Reshaping a nanobody against a bacterial acylphosphatase

The starting design was a nanobody that sat against loops of an acylphosphatase from Alphaproteobacteria, using both its framework and its three complementarity-determining regions (CDRs). All structures and outcomes here were computed, with each verdict resting on a predicted interface rather than an assay.

Target sequence: MPETAIHVYIEGRVQGVWFRGWTQKQAVKLGLSGWVRNLSDGRVEAVFAGEPAKVDTMLSLCRKGPPLARVDNITTSETDAPAGAGFETRPTT

Starting nanobody: QVQLQESGGGLVQPGGSLRLSCAASGRISSNNYMSWFRQAPGKEREFVAVATSSGGDTFYADSVQGRFTVSRDDAKNTVYLQMNSLKPEDTAVYYCAILDVRGRPSDKFYWGQGTQVTVSA

Numbering runs sequentially along each chain, not by an antibody scheme. The nanobody's Tyr33, Phe37, Phe47, Val50, Phe59, Leu99 and Phe109 gathered around a hydrophobic patch formed by the target's Trp18, Pro67 and Leu68. Its Glu44 and Asp62 made salt bridges with the target's Arg20 and Lys25, respectively. Each step altered the best nanobody so far, called the parent, and was compared with it.

The first step, Phe59→Met, replaced a CDR2 ring that rested on the target's Pro67. The variant ranked lower. It had no reliable pose, so the cost of losing the ring could not be traced to particular contacts.

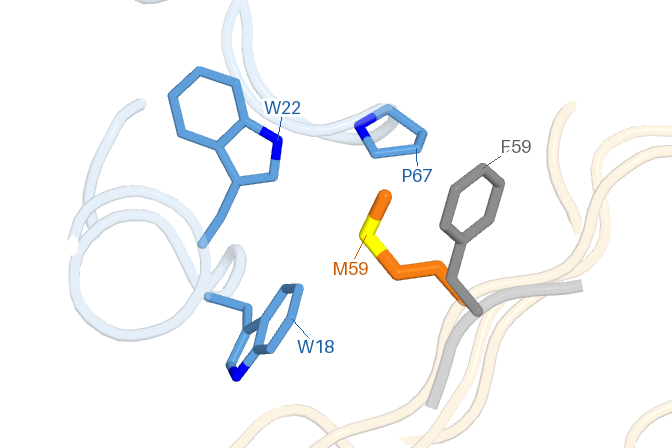
Phe59→Met near Trp18, Trp22 and Pro67, with the old side chain gray, the new one orange and target residues blue. In every panel, a dashed line is a polar contact in that particular model; the text follows the consensus of the predictions, so the two can differ.

Arg104→Ile changed a CDR3 residue lying against the target's Arg70. The modelled interface deteriorated, and the nanobody could not be placed with confidence. A short, branched hydrocarbon may have suited this charged edge poorly.

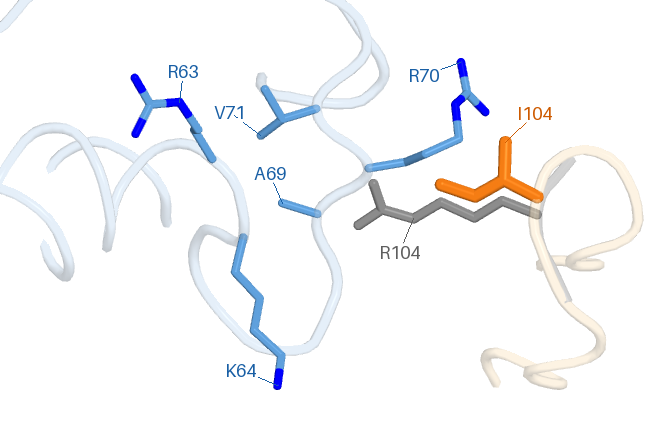
Arg104→Ile near the target's Lys64, Arg70 and Val71.

Val50→Ile added a carbon to a CDR2 side chain touching the target's Pro67 and Leu68. It underperformed in silico. The binding mode was uncertain, leaving crowding as only a possible explanation.

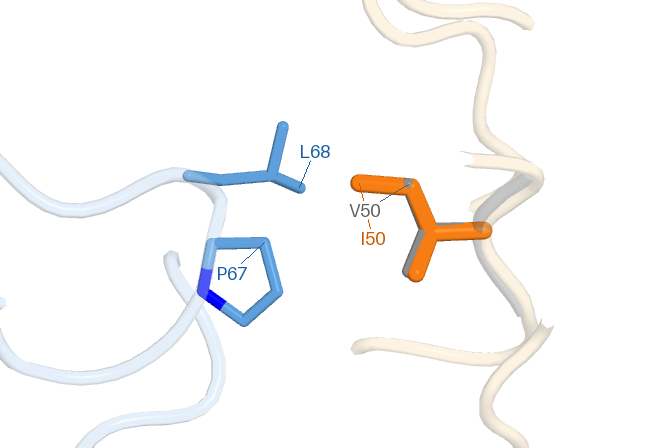
Val50→Ile, overlaid on the parent's pose, beside the target's Pro67 and Leu68.

Tyr33→Trp in CDR1 was then paired with Val50→Ile, enlarging two residues that both met the target's Pro67 and Leu68. This ranked worse, without a dependable pose. Since isoleucine had already lost alone, tryptophan's own effect remained unknown.

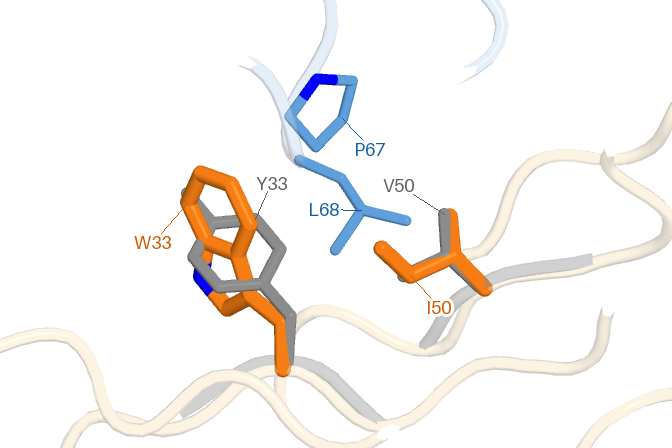
Tyr33→Trp and Val50→Ile, overlaid on the parent's pose, beside the target's Pro67 and Leu68.

Next came Ser35→Trp in CDR1 and Leu99→Tyr in CDR3. The serine had only grazed the target's Leu68, while the leucine lay against both Leu68 and Arg13. The pair was predicted to impair binding. No convincing pose emerged, and two new rings may have overfilled the space around the target's Leu68.

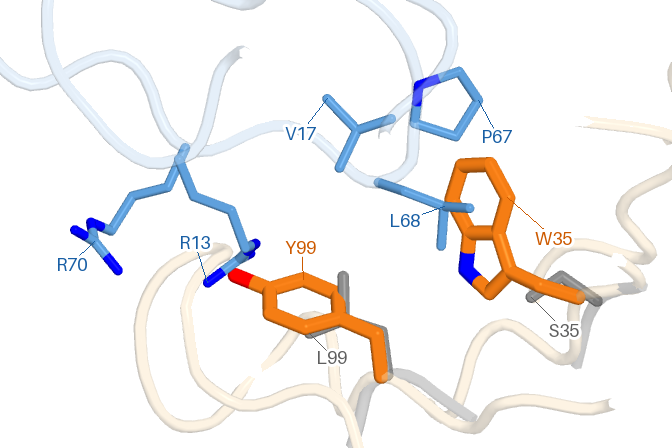
Ser35→Trp and Leu99→Tyr, overlaid on the parent's pose, near the target's Arg13, Pro67 and Leu68.

Ser35→Thr and Leu99→Glu revisited the same residues flanking the target's Leu68. The design ranked far lower, and its placement was unresolved. Glutamate could in principle pair with the target's Arg13, but burying its charge against leucine may have cost more, although the two substitutions were not separated.

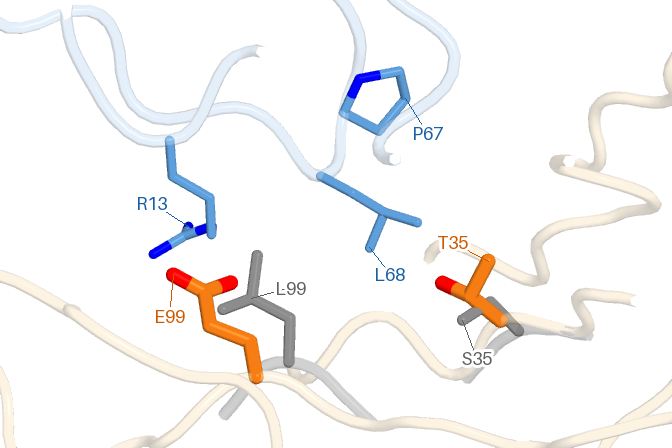
Ser35→Thr and Leu99→Glu, overlaid on the parent's pose, near the target's Arg13 and Leu68.

Phe59→Leu put a branched aliphatic group in place of the ring on the target's Pro67. The modelled interface deteriorated sharply, leaving no trustworthy pose. Hydrophobicity alone was apparently not enough at this position.

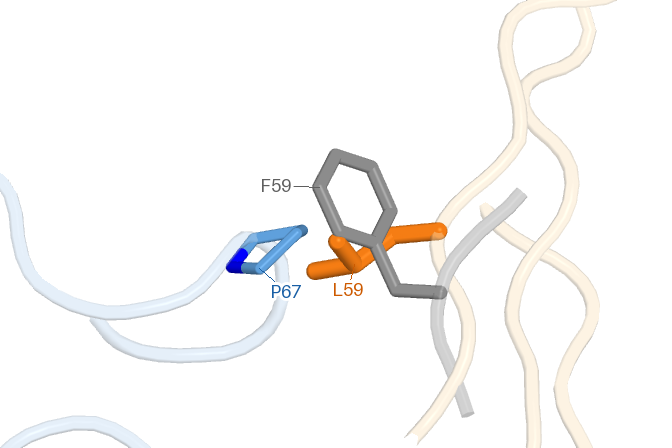
Phe59→Leu beside the target's Pro67.

Tyr33→Asn and Phe109→Leu removed two rings, one on the target's Pro67 and Leu68, the other, in CDR3, on its Arg13 and Leu68. The variant ranked higher and became the parent. Asn33 rested against the target's Pro67 and hydrogen-bonded to its backbone, while Leu109 kept the contact with Leu68. The nanobody's Thr52 also reached the target's Pro67, and its Phe59 reached Trp18. Smaller side chains may have allowed closer seating, though this step could not apportion the credit.

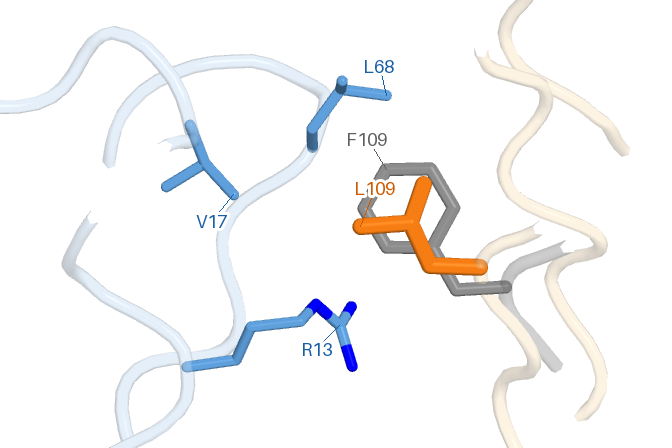
Phe109→Leu near the target's Arg13, Val17 and Leu68.

Ser35→Ala and Phe59→Arg altered the serine brushing the target's Leu68 and the ring now spanning its Trp18 and Pro67. The ranking barely moved, so the parent stayed. Ala35 settled against the target's Leu68, Arg59 kept Trp18 but lost Pro67, and the nanobody's Leu109 reached the target's Arg13. Gains and losses may have cancelled.

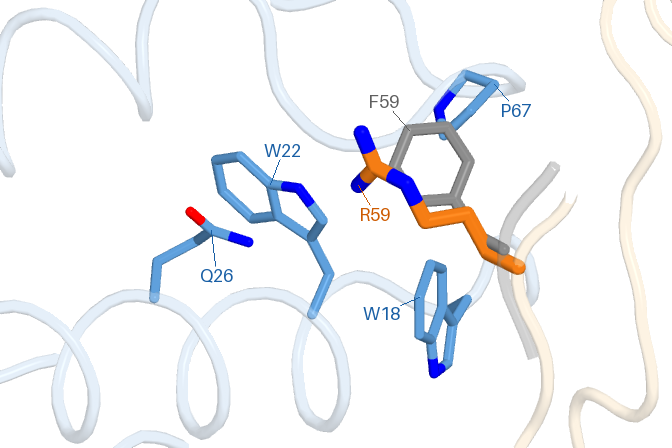
Phe59→Arg near the target's Trp18, Trp22 and Pro67.

Arg104→Gly came with Pro105→Leu in CDR3. In this parent the arginine lay on the target's Arg70 and formed a salt bridge with Asp72, while the proline had no consistent contact. The variant performed about equally in silico and was not kept. Both new residues merely skimmed the target's Arg70, suggesting that the arginine's contacts were dispensable here.

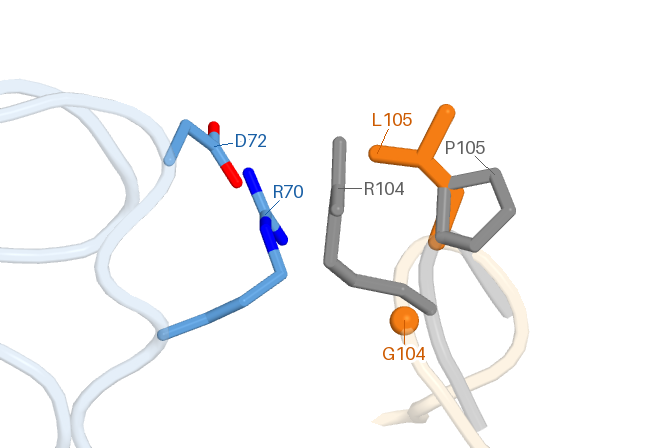
Arg104→Gly and Pro105→Leu near the target's Arg70 and Asp72.

Phe59→Met was tried again, now with the ring touching the target's Trp18 as well as Pro67. It was predicted to improve binding and was carried forward. Met59 preserved both contacts, and the nanobody's Leu109 gained one with the target's Arg13. The same substitution had lost in the starting design, so flexible methionine probably suited only the fit created by Asn33 and Leu109.

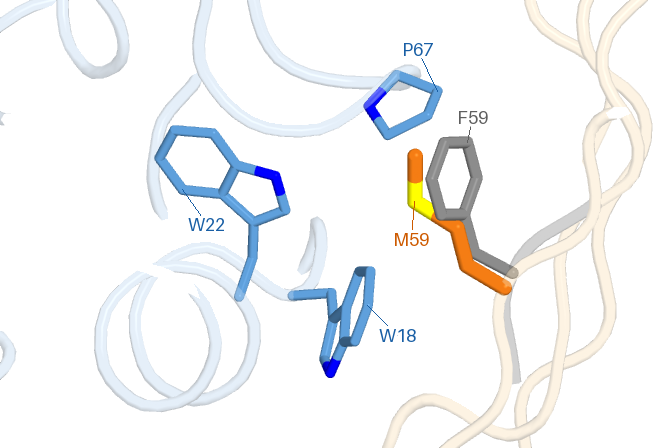
Phe59→Met near the target's Trp18, Trp22 and Pro67.

Asn33→Tyr restored the original residue in place of the amide bonded to the backbone of the target's Pro67. This ranked worse. Tyrosine still touched that proline, and the nanobody's Ser35 gained contact with the target's Leu68, but the hydrogen bond was gone. The reversal showed that Asn33 mattered in its own right, probably through that bond.

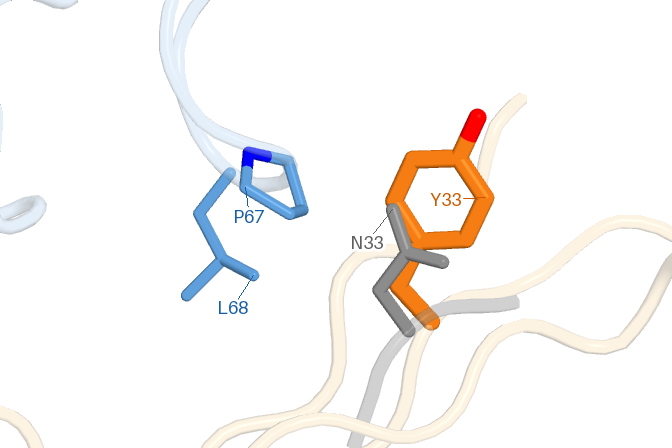
Asn33→Tyr beside the target's Pro67 and Leu68.

Asn33→Tyr was next combined with Val50→Ile, changing the hydrogen-bonding residue and a valine that now touched only the target's Pro67. The pair underperformed in silico. Both new side chains reached the target's Pro67 and Leu68, but the wider contact apparently did not make up for the missing bond.

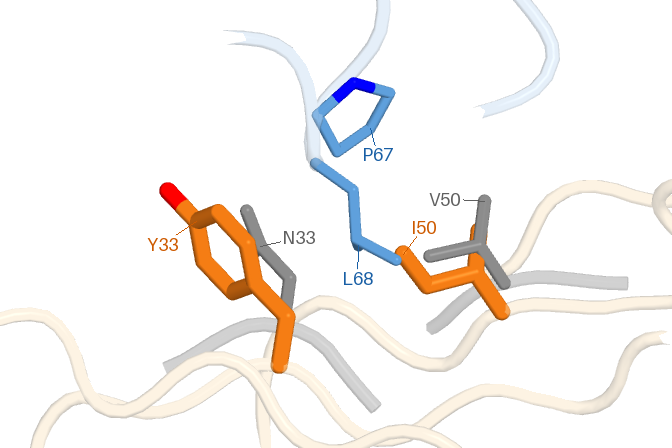
Asn33→Tyr and Val50→Ile beside the target's Pro67 and Leu68.

Val50→Ile alone enlarged the residue on the target's Pro67 while retaining the nanobody's Asn33. It ranked much lower. Ile50 added contact with the target's Leu68, and the nanobody's Arg45 hydrogen-bonded to the backbone of the target's Gly16. These gains did not explain the drop, though extra bulk may have shifted a snug fit.

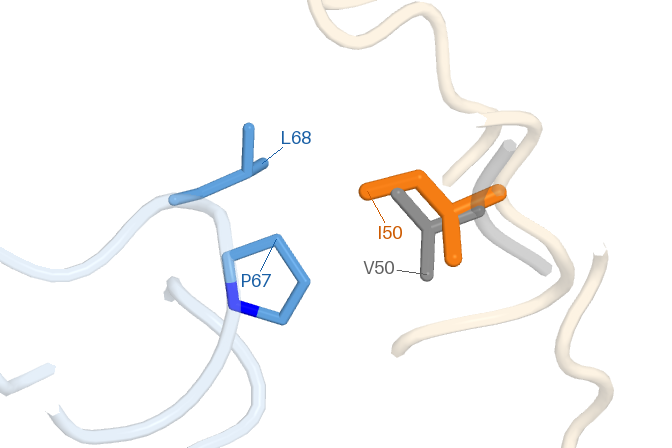
Val50→Ile beside the target's Pro67 and Leu68.

Ala97→Tyr and Leu109→Ser changed two CDR3 residues, an alanine just within reach of the target's Leu68 and a leucine covering its Arg13 and Leu68. The pair was predicted to impair binding severely, and no pose was credible. Crowding by tyrosine, loss of leucine's hydrophobic cover, or both could have been responsible.

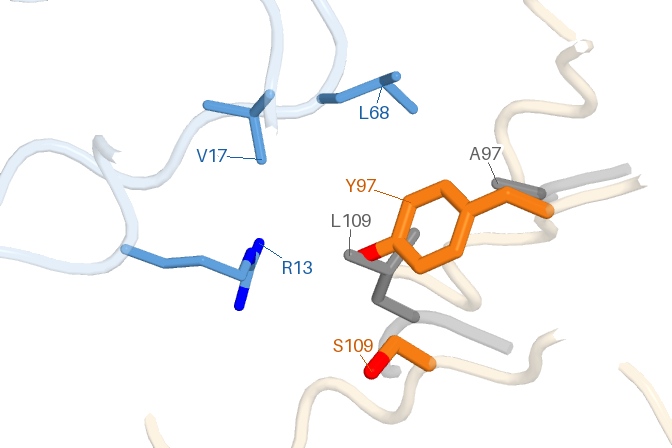
Ala97→Tyr and Leu109→Ser near the target's Arg13, Val17 and Leu68.

Met34→Lys in CDR1 and Arg102→Glu in CDR3 replaced residues with no lasting target contact. The modelled interface improved, making this the new parent. Neither new residue engaged the target steadily either. However, the nanobody's Asp107 came against the target's Arg70, while its Arg104 left Arg70 and lost a hydrogen bond to the backbone of the target's Val71. A rearranged, less positive CDR3 may have suited this arginine-rich edge, but neither substitution was tested alone.

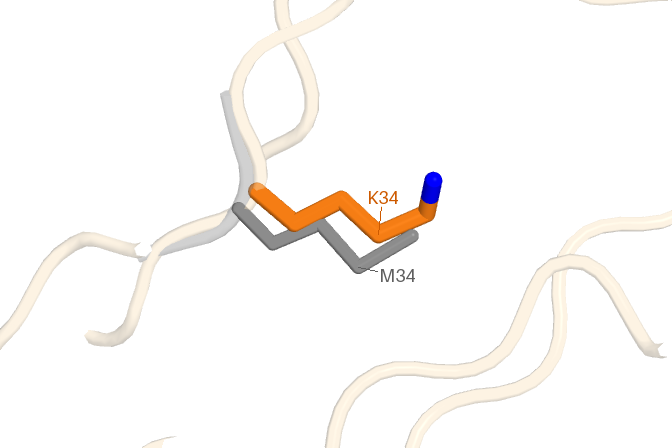
Met34→Lys, with no target residue close enough to be drawn.

Val50→Tyr introduced a ring where valine met the target's Pro67. The variant ranked far worse. Tyr50 reached both Trp18 and Pro67 on the target, while the nanobody's Met59 lost its hold on that proline. The ring probably displaced its neighbour, consistent with little spare room at position 50.

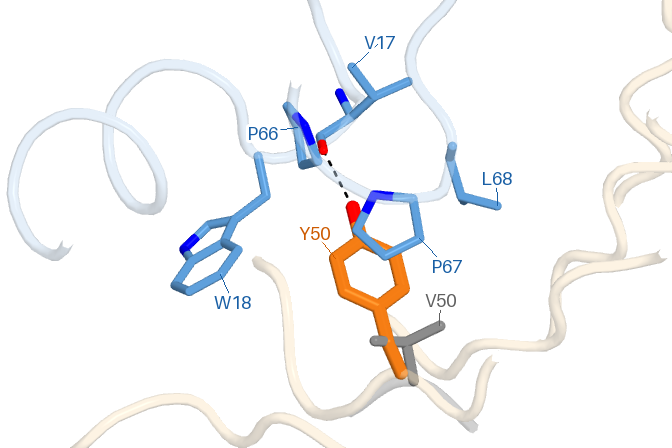
Val50→Tyr near the target's Trp18, Pro67 and Leu68.

Asn33→Ser shortened the side chain that touched the target's Pro67 and bonded to its backbone. It underperformed badly in silico. Serine only brushed the target's Pro67 and Leu68, and the nanobody's Asp107 lost its packing against the target's Arg70. Although polar, serine was probably too short to reproduce the hydrogen bond.

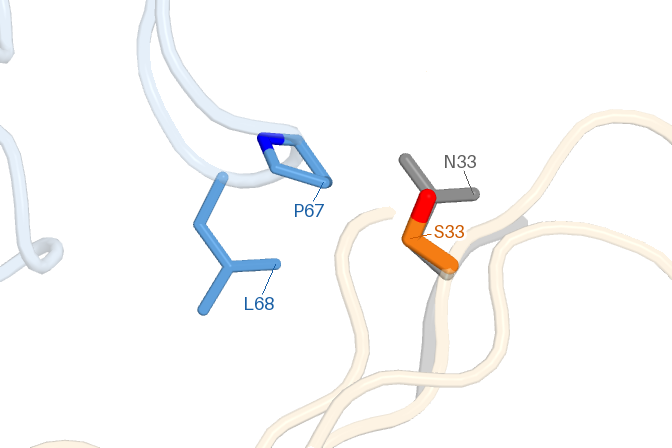
Asn33→Ser beside the target's Pro67 and Leu68.

The best design overall therefore carried Tyr33→Asn, Met34→Lys, Phe59→Met, Arg102→Glu and Phe109→Leu. It ranked far higher than the start, and its interface was predicted with confidence.

Final nanobody: QVQLQESGGGLVQPGGSLRLSCAASGRISSNNNKSWFRQAPGKEREFVAVATSSGGDTMYADSVQGRFTVSRDDAKNTVYLQMNSLKPEDTAVYYCAILDVEGRPSDKLYWGQGTQVTVSA

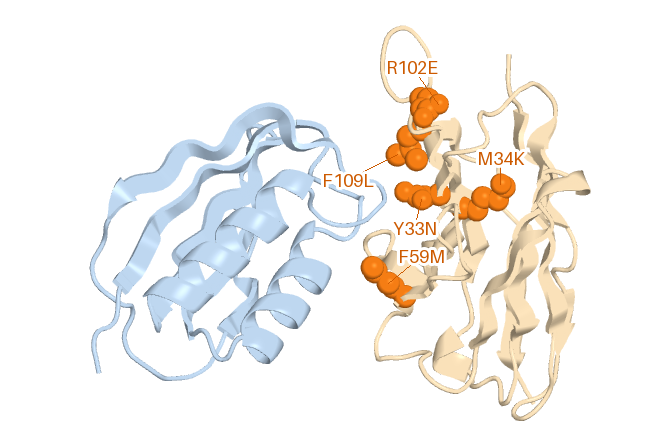
The final complex, with the target pale blue, the nanobody pale orange and side chains differing from the start as orange spheres.

For this target, the predictions favored closely fitted packing around Trp18, Pro67 and Leu68. The target's Pro67 was best served by the nanobody's Asn33, which reached its backbone, together with Val50, Thr52 and, once Asn33 and Leu109 were present, Met59. Hydrophobic nanobody residues covered the rest of the patch, with Phe47 and Met59 on the target's Trp18, and Phe37, Leu99 and Leu109 on its Leu68. Acidic side chains complemented the basic rim: the nanobody's Glu44 paired with the target's Arg20, Asp62 with Lys25, and Asp107 with Arg13 and Arg70, although these three acids were never varied.

The predictions disfavored enlarging the nanobody's Val50 or exchanging Asn33 for tyrosine or serine. Less certainly, since those substitutions came in pairs, they argued against new rings at nanobody positions 35, 97 and 99, a charge at 99 or a small polar residue at 109.